Engineer: The target is a bacterial acyl carrier protein, and this site mixes acidic side chains with exposed hydrophobic ones. How does an antibody cover the greasy parts without leaving carboxylates buried and unpaired?

The target sequence is MNDQQQRVFALIAEQLAVPEADISEGSRLVDDLGADSLDLVELTMALEEAFGLELSDDQADQLVTVGDVLSFLASAETTASH

The starting Fv is VH: QVQLQQSGPGLVKPSGTLSLTCAVSGASVSSGLLWSWVRQSPGRGLEWIGGIFLKGITNYSPSLKSRVTMSVDQPKNQFSLHLTSVTAADTAVYYCARFSHRSAYWGQGTLVTVSS VL: DIQLTQSPSSLSVSVGDRVTITCRASQAIGKKLAWYQQKPGKAPKLLLYAADRLESGVPSRFSGSGSGTDFTLTISSLQPEDFATYYCQHNSEYVFFGGGTKVEIK

The two are predicted to dock like this:
């Protein structure tokens, strides 16, 4: 019961136009969910807006799975609480 | 809200260069989305001219590639079209646009007439 | 290189009619297809994206369907403001438009 995880799943489902039920932490954004380069840029922008953060190009490139997104946000939440 | 405002001359002489600029507000032109130019000849459909993708990769329509360049002015948050060696066949309404899979924003359109 | 073929090229219809416009892609594009409405003297307006998702503010009489190569835009009951030209679009790092479908009053 993690509200942030649910927000992330819903956001990815909306941005990639896939059913939320098809998403798991192991899902690869490109290989499993069908994201192309435009989707990845637009997803990065959506994450920055929804969670009030900024991703570098290197950080965005490291987001391969849905789990990578969750791990990044968990890490950013810890540092952003400053 | 993302807004695109076009500027540039509406009359160009044959063999000259068509130059248009798109000023962007509400978003950064350095985003990796697809910043495009599209034209529409009178009574005809939409023709994609080319675009800037991933903050610098330019892709042009094969039919126009030899005459087209596009550029970004990041400090001014603008992107531009240059089309060389124009003829009457280049007379059209020109639009700038930003595309993604979920959105499209269009400039207001500029009628460019190629005439002596 | 992807070709988008719209049909019909024009329709002559009356207010209240059900309108169906098709777009066929020369190769599979998943659901990465958009529909636009354009009125004379205006920029195109996004109606649907991802084949079947309605853009904000677009009336529910507009709907889309399809995946792969065959796509359909439907207007369930045409209104006076719906007389316009409709385009399908697919994009990646390149952009492809259909030839357009002019919907005009009978």
């Amino acid at each position: 019961m993690n509200d942030q995880q649910q927000r992330v799943f819903a956001l990815i489902a909306e941005q990639l136009a896939v059913p939320e039920a098809d998403i798991s932490e192991g899902s690869r954004l490109v290989d499993d969910l069908g994201a192309d380069s435009l989707d990845l840029v637009e997803l990065t922008m959506a994450l920055e807006e929804a969670f009030g953060l900024e991703l570098s190009d290197d950080q965005a490139d490291q987001l391969v799975t849905v789990g990578d997104v969750l791990s990044f946000l968990a890490s950013a939440e810890t540092t952003a609480s400053h | 809200q993302v807004q695109l405002q076009q500027s540039g001359p509406g009359l160009v002489k044959p063999s000259g260069t068509l130059s248009l600029t798109c000023a962007v507000s509400g978003a950064s032109v350095s985003s990796g989305l697809l910043w495009s130019w599209v034209r529409q000849s009178p009574g005809r459909g939409l023709e994609w001219i080319g675009g800037i993708f991933l903050k610098g990769i330019t892709n042009y329509s094969p039919s126009l590639k030899s005459r087209v360049t596009m550029s970004v002015d990041q400090p001014k948050n603008q992107f531009s079209l240059h089309l060389t060696s124009v003829t009457a066949a280049d007379t059209a309404v020109y639009y700038c646009a930003r595309f993604s899979h979920r959105s499209a924003y269009w400039g207001q359109g500029t009628l460019v007439t190629v005439s002596s | 290189d992807i070709q988008l073929t719209q049909s019909p090229s024009s329709l002559s219809v009356s207010v209240g009619d059900r309108v169906t416009i098709t777009c066929r892609a020369s190769q599979a594009i998943g659901k990465k297809l958009a529909w636009y409405q354009q009125k004379p003297g205006k920029a195109p307006k996004l109606l649907l994206y991802a084949a079947d998702r309605l853009e904000s503010g677009v009336p529910s009489r507009f709907s889309g369907s399809g995946s792969g190569t065959d796509f359909t835009l439907t207007i369930s009951s045409l209104q006076p403001e719906d007389f316009a030209t409709y385009y399908c679009q697919h994009n990646s790092e390149y952009v492809f438009f259909g030839g357009g479908t002019k919907v005009e009053i009978k």

Analyst: Every structure and outcome here is a computed prediction, with no assay behind it. Numbering is sequential along each chain, with H: for heavy, L: for light and no prefix for the target.

Initially, H:L33 and H:F53 cover S37, L38, V41 and M45. H:S100 hydrogen-bonds to E42, and H:H101 to D36. Salt bridges join H:K55 to D57, L:K32 to D36 and D39, and H:R102 and L:R53 to E14.

Engineer: How does H:F53Y + L:N91V stack up against that starting baseline?

Analyst: It is predicted to come out ahead and becomes the baseline. In CDR-H2, tyrosine only brushes S37 and L38, where phenylalanine packs against them. In CDR-L3, valine grazes L38 just as asparagine does. A nonpolar neighbour may suit that leucine, but the contacts don't explain the gain.

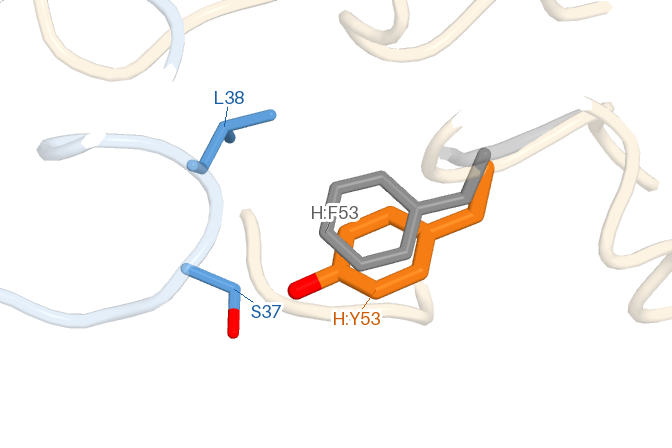
H:F53Y beside target S37 and L38, with the old side chain gray, the new one orange and target residues blue. These views use one predicted model apiece and draw its polar contacts as dashes; only those that persist from model to model count as bonds in the text.

Engineer: Does H:S31A + H:G32R send binding up, down or leave it flat?

Analyst: Flat, by prediction, so the baseline stays. In CDR-H1, alanine gives up serine's faint touch on V41 and M45, while arginine, replacing a barely involved glycine, packs on V41 and pairs with E48. H:L54 gains V41, but H:L33 loses E42. A new salt bridge need not bring a net gain.

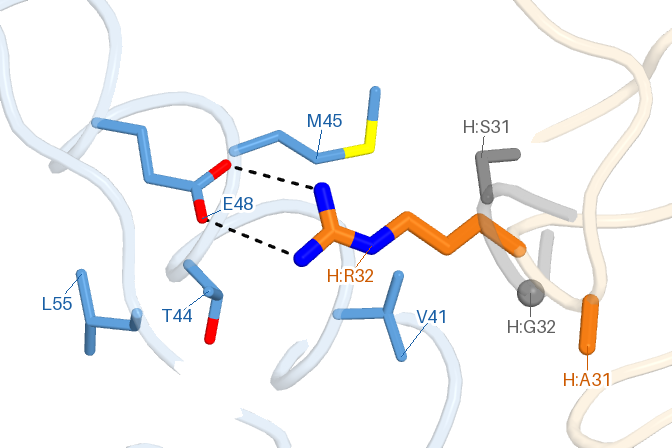
H:S31A and H:G32R with target V41, T44, M45, E48 and L55.

Engineer: If we drop H:L54Q + H:S100Y, do we miss a better binder?

Analyst: No, predicted binding declines, so it goes. Glutamine loosens leucine's contact with S37. In CDR-H3, tyrosine trades serine's hydrogen bond to E42 for packing across L38, V41, E42 and M45, and the neighbouring backbone bonds to E42. However, H:L33 loses E42 and M45, so the ring may be displacing a useful contact.

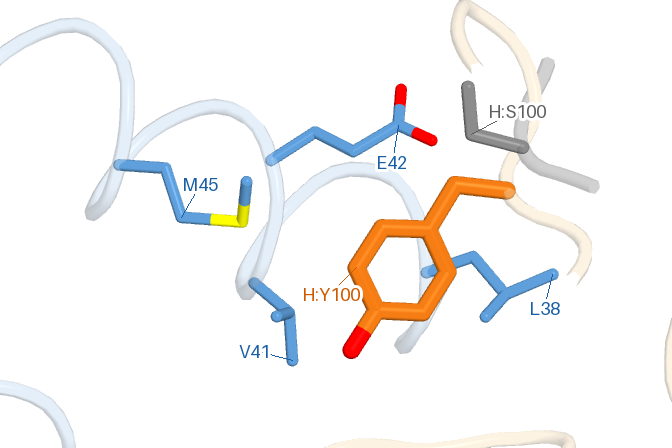
H:S100Y with target L38, V41, E42 and M45.

Engineer: Would H:L54H + L:R53S hurt how the binder sticks?

Analyst: No, it should help, according to the model, and both substitutions are kept. Histidine swaps packing on S37 for a light touch on V41. Serine, in CDR-L2, abandons arginine's salt bridge and backbone hydrogen bond to E14, and H:L33 loses E42. These losses don't explain an improvement, though they suggest E14 can do without L:R53.

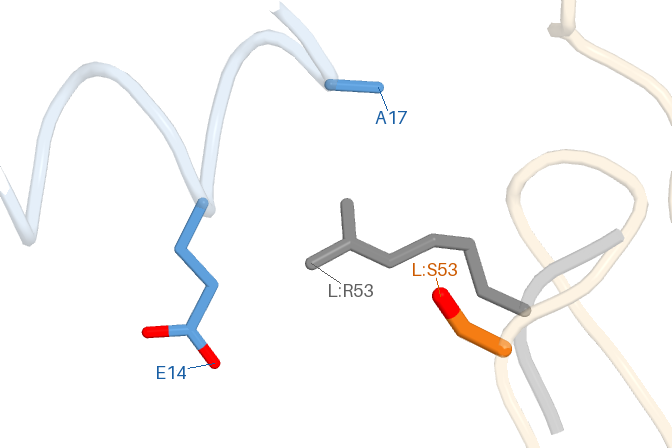
L:R53S with target E14 and A17.

Engineer: Does H:S31N + H:H101R weaken or strengthen the association?

Analyst: It is predicted to weaken it greatly and is set aside. Asparagine loses serine's slight contact with V41. Arginine replaces histidine's hydrogen bond to D36 with salt bridges to D36 and D39, stays on L38 and bonds to E42 through the backbone. H:Y53, H:H54 and L:V91 gain contacts, but H:L33 loses V41, H:S100 its bond to E42, and H:R102 its packing on E14. The broad guanidinium may fit awkwardly despite its complementary charge.

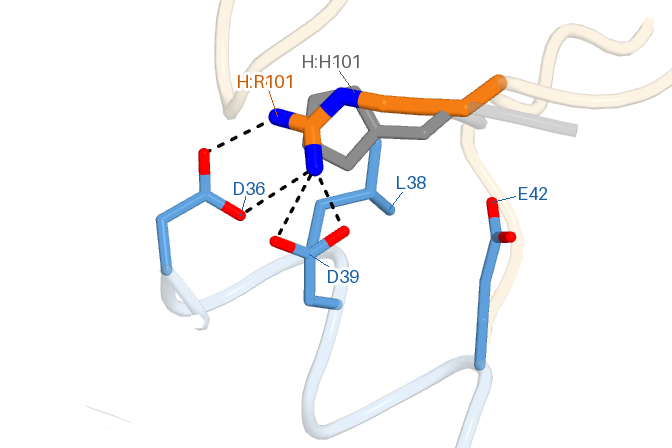
H:H101R with target D36, L38, D39 and E42.

Engineer: In the model, does H:Y53F + H:K55R + H:H101K tighten or loosen the complex?

Analyst: It tightens the modelled complex, giving a new baseline. The restored phenylalanine packs on S37, L38 and V41, where tyrosine only skims S37. H:K55 by now just grazes D61, whereas H:R55 pairs with D57 and D61 and bonds to the D57 backbone.

H:K101 forms salt bridges with D36 and D39, lies along L38, D39 and E42, and makes a backbone bond to E42. A slim chain with a charged tip plausibly suits a leucine flanked by acids, though the substitutions share the credit. Nearby, H:H54 settles on V41 and L:V91 on L38, while H:S100 loses its bond to E42.

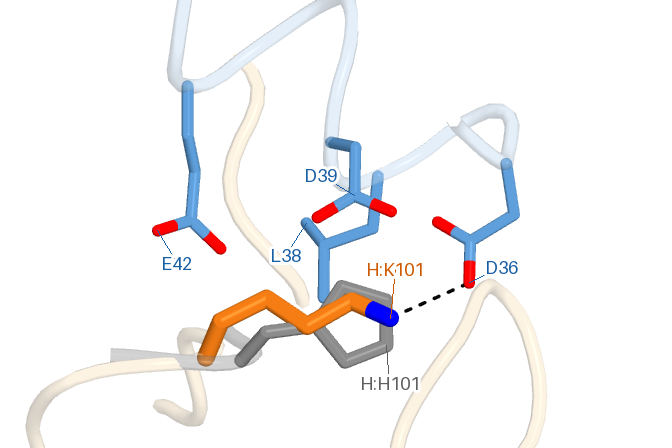
H:H101K with target D36, L38, D39 and E42.

Engineer: Where does H:F53Q + H:K101M stand against the baseline?

Analyst: Far behind in predicted binding, so we keep the baseline. Methionine retains packing on L38 and E42 but cannot pair with D36 or D39. Polar glutamine barely reaches S37 and L38 and leaves V41. L:V91 also loses L38, and a new bond from L:E93 to S37 evidently doesn't compensate. Lost charge and lost hydrophobic cover could both matter.

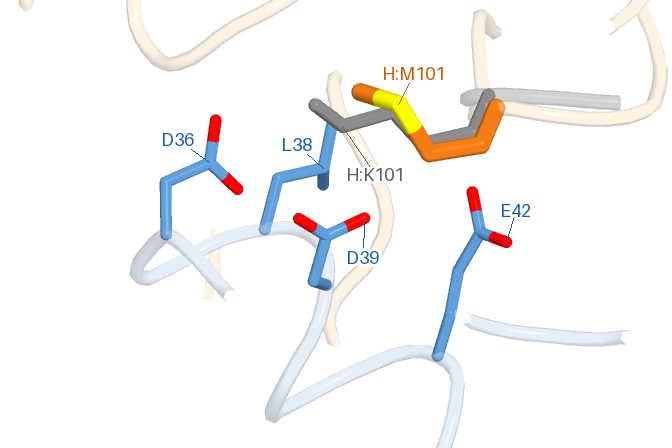
H:K101M with target D36, L38, D39 and E42.

Engineer: Up, down or flat for H:K101R + L:K32H + L:S92N?

Analyst: Sharply down in the prediction, and it isn't kept. Arginine preserves the salt bridges but lacks lysine's packing on D39 and E42. In CDR-L1, histidine merely brushes D39, giving up L:K32's pairing with D36 and D39 and its bond to the G34 backbone. L:N92 remains marginal near L38. This acidic cluster seems to need well-placed charges from both chains.

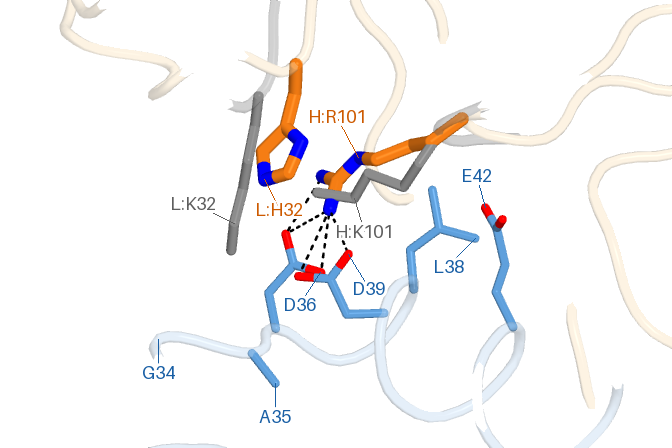
H:K101R and L:K32H with target G34, A35, D36, L38, D39 and E42.

Engineer: Would skipping H:F53Y + H:K101Y mean missing a better binder?

Analyst: No, computed binding falls steeply, so we can skip it. H:Y53 bonds to S37 and keeps L38 but loses V41. H:Y101 packs on D36, L38 and D39, yet offers a neutral hydrogen bond to D36 in place of salt bridges. L:K32 also loses G34, and L:V91 loses L38. Since H:Y53 appears in an earlier improvement, suspicion falls more on losing the lysine.

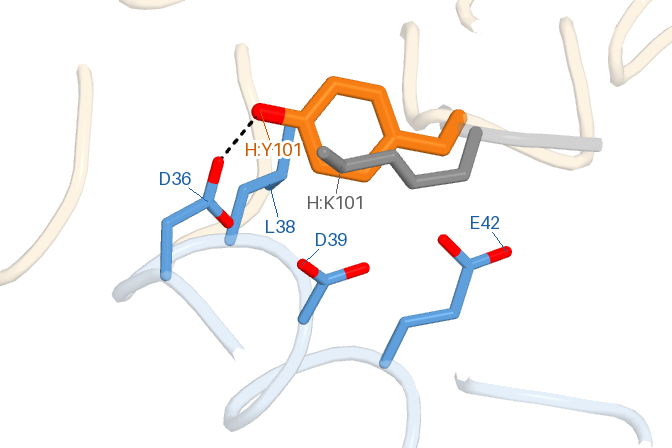
H:K101Y with target D36, L38, D39 and E42.

Engineer: Would H:H54R + L:V91R hurt binding?

Analyst: Yes, it is predicted to hurt badly, and we leave it. The model finds no reliable arrangement for the complex, so the new contacts are unknown. The original residues rest on V41 and L38, and long, charged side chains may be poor partners for those hydrophobic spots.

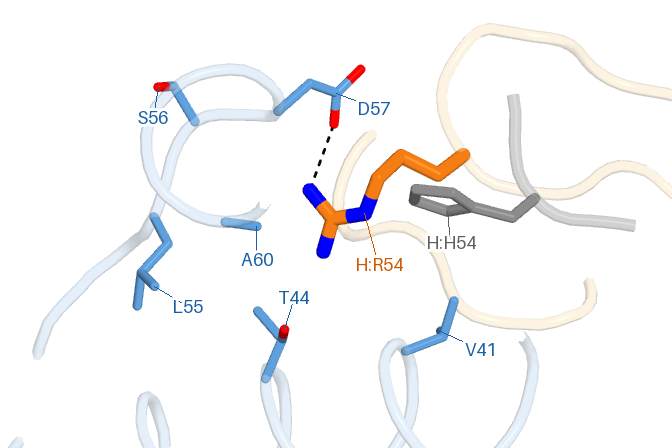
H:H54R with target V41, T44, L55, S56, D57 and A60.

Engineer: Is the association stronger or weaker with H:R102M + L:A50D?

Analyst: Much weaker, as modelled, so the baseline holds. Methionine still lies against E14 but loses arginine's salt bridge and backbone hydrogen bond there. In CDR-L2, aspartate replaces an alanine grazing A17 and comes near E14 too. That glutamate loses a positive partner and gains a negative neighbour, and either could be costly.

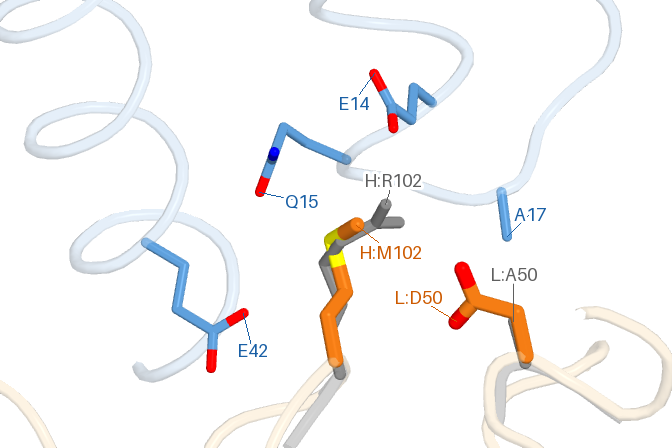
H:R102M and L:A50D with target E14, Q15, A17 and E42.

Engineer: Does H:L33W + H:S100H + L:S92M tighten or loosen the modelled complex?

Analyst: It loosens it greatly in the model and is discarded. No trustworthy binding geometry emerges. In the baseline, H:L33 packs on E42 and M45, H:S100 skims L38 and E42, and L:S92 skims D36 and L38. All the replacements are larger, so crowding is plausible but unconfirmed.

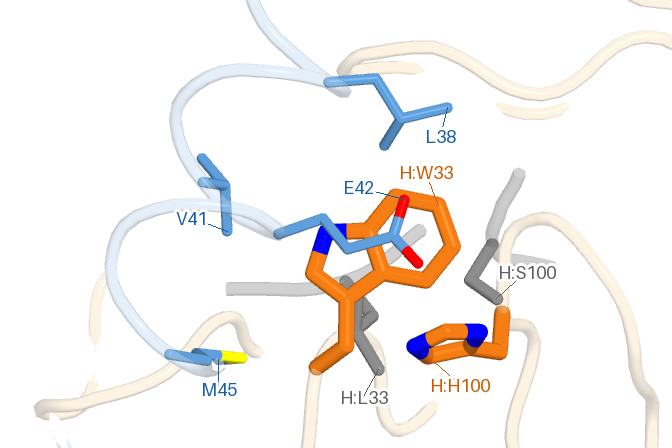
H:L33W and H:S100H with target L38, V41, E42 and M45.

Engineer: How does H:R55N + H:R102T compare with the baseline?

Analyst: It is predicted to trail far behind and isn't carried forward. Asparagine loses D57 and D61 entirely, while threonine leaves E14 and only grazes E42. Short, neutral side chains apparently cannot replace the reach and charge that hold opposite edges of the site.

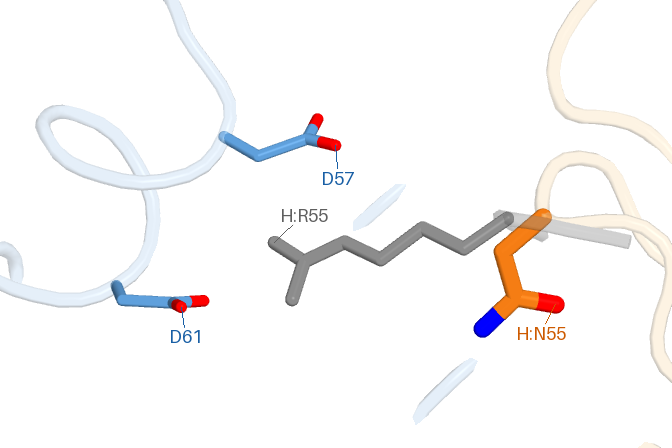
H:R55N with target D57 and D61.

Engineer: Which way does H:W35F + H:T58K move binding, if at all?

Analyst: Up, in the prediction, and this becomes the baseline. Neither position, in CDR-H1 and CDR-H2 respectively, touches the target steadily before or after. A smaller ring might adjust loop support, and added positive charge might favor an acidic target, but the contacts offer no explanation.

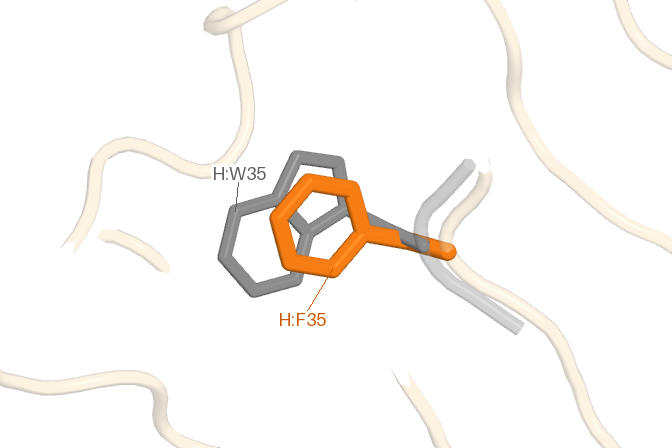
H:W35F, with no target residue close enough to be drawn.

Engineer: Do we lose a better binder by dropping H:L33K + H:S100K + L:A50I?

Analyst: No, expected binding is far worse, so it is dropped. H:K33 keeps M45 but loses leucine's contact with E42. H:K100 packs on E42 as serine does, and L:I50 grazes A17 as alanine does. L:K32 gains a salt bridge to D36, but neither new lysine forms one, so their charges may be partly buried without partners.

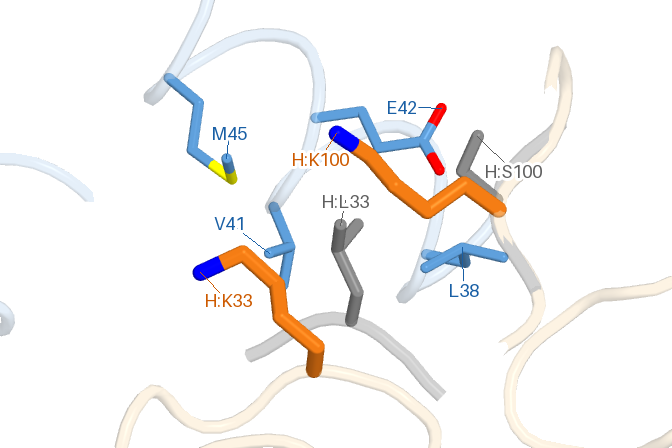
H:L33K and H:S100K with target L38, V41, E42 and M45.

Engineer: Which design is best overall, and what does this target want?

Analyst: The best carries H:W35F + H:L54H + H:K55R + H:T58K + H:H101K + L:R53S + L:N91V. It is predicted to bind far better than the start, with a confidently modelled interface.

Its sequence is VH: QVQLQQSGPGLVKPSGTLSLTCAVSGASVSSGLLFSWVRQSPGRGLEWIGGIFHRGIKNYSPSLKSRVTMSVDQPKNQFSLHLTSVTAADTAVYYCARFSKRSAYWGQGTLVTVSS VL: DIQLTQSPSSLSVSVGDRVTITCRASQAIGKKLAWYQQKPGKAPKLLLYAADSLESGVPSRFSGSGSGTDFTLTISSLQPEDFATYYCQHVSEYVFFGGGTKVEIK

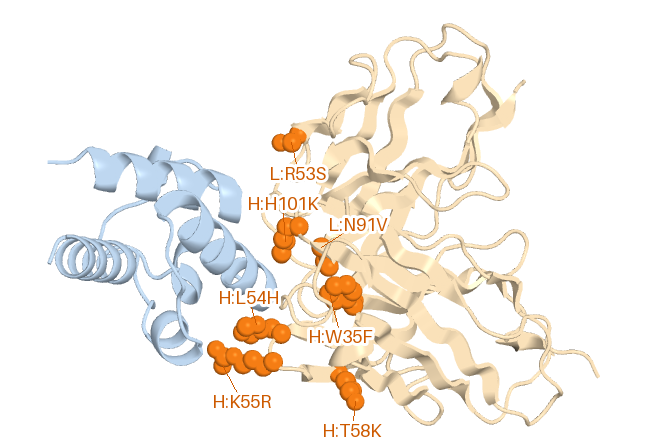
The whole final complex, with the target pale blue, the binder pale orange and side chains that differ from the start as orange spheres.

Analyst: The predictions favor positive side chains placed where they reach carboxylates: H:K101 at D36 and D39, L:K32 at D39 and the G34 backbone, H:R102 at E14, and H:R55 at D57 and D61. Over L38, V41 and M45, they favor uncharged packing from H:F53, H:H54, H:L33 and L:V91, with a small H:S100 beside E42.

They disfavor neutralizing those charged anchors, swapping H:K101 for arginine, and adding bulk or charge against the hydrophobic patch. Because substitutions come in groups, each single-position preference remains an inference.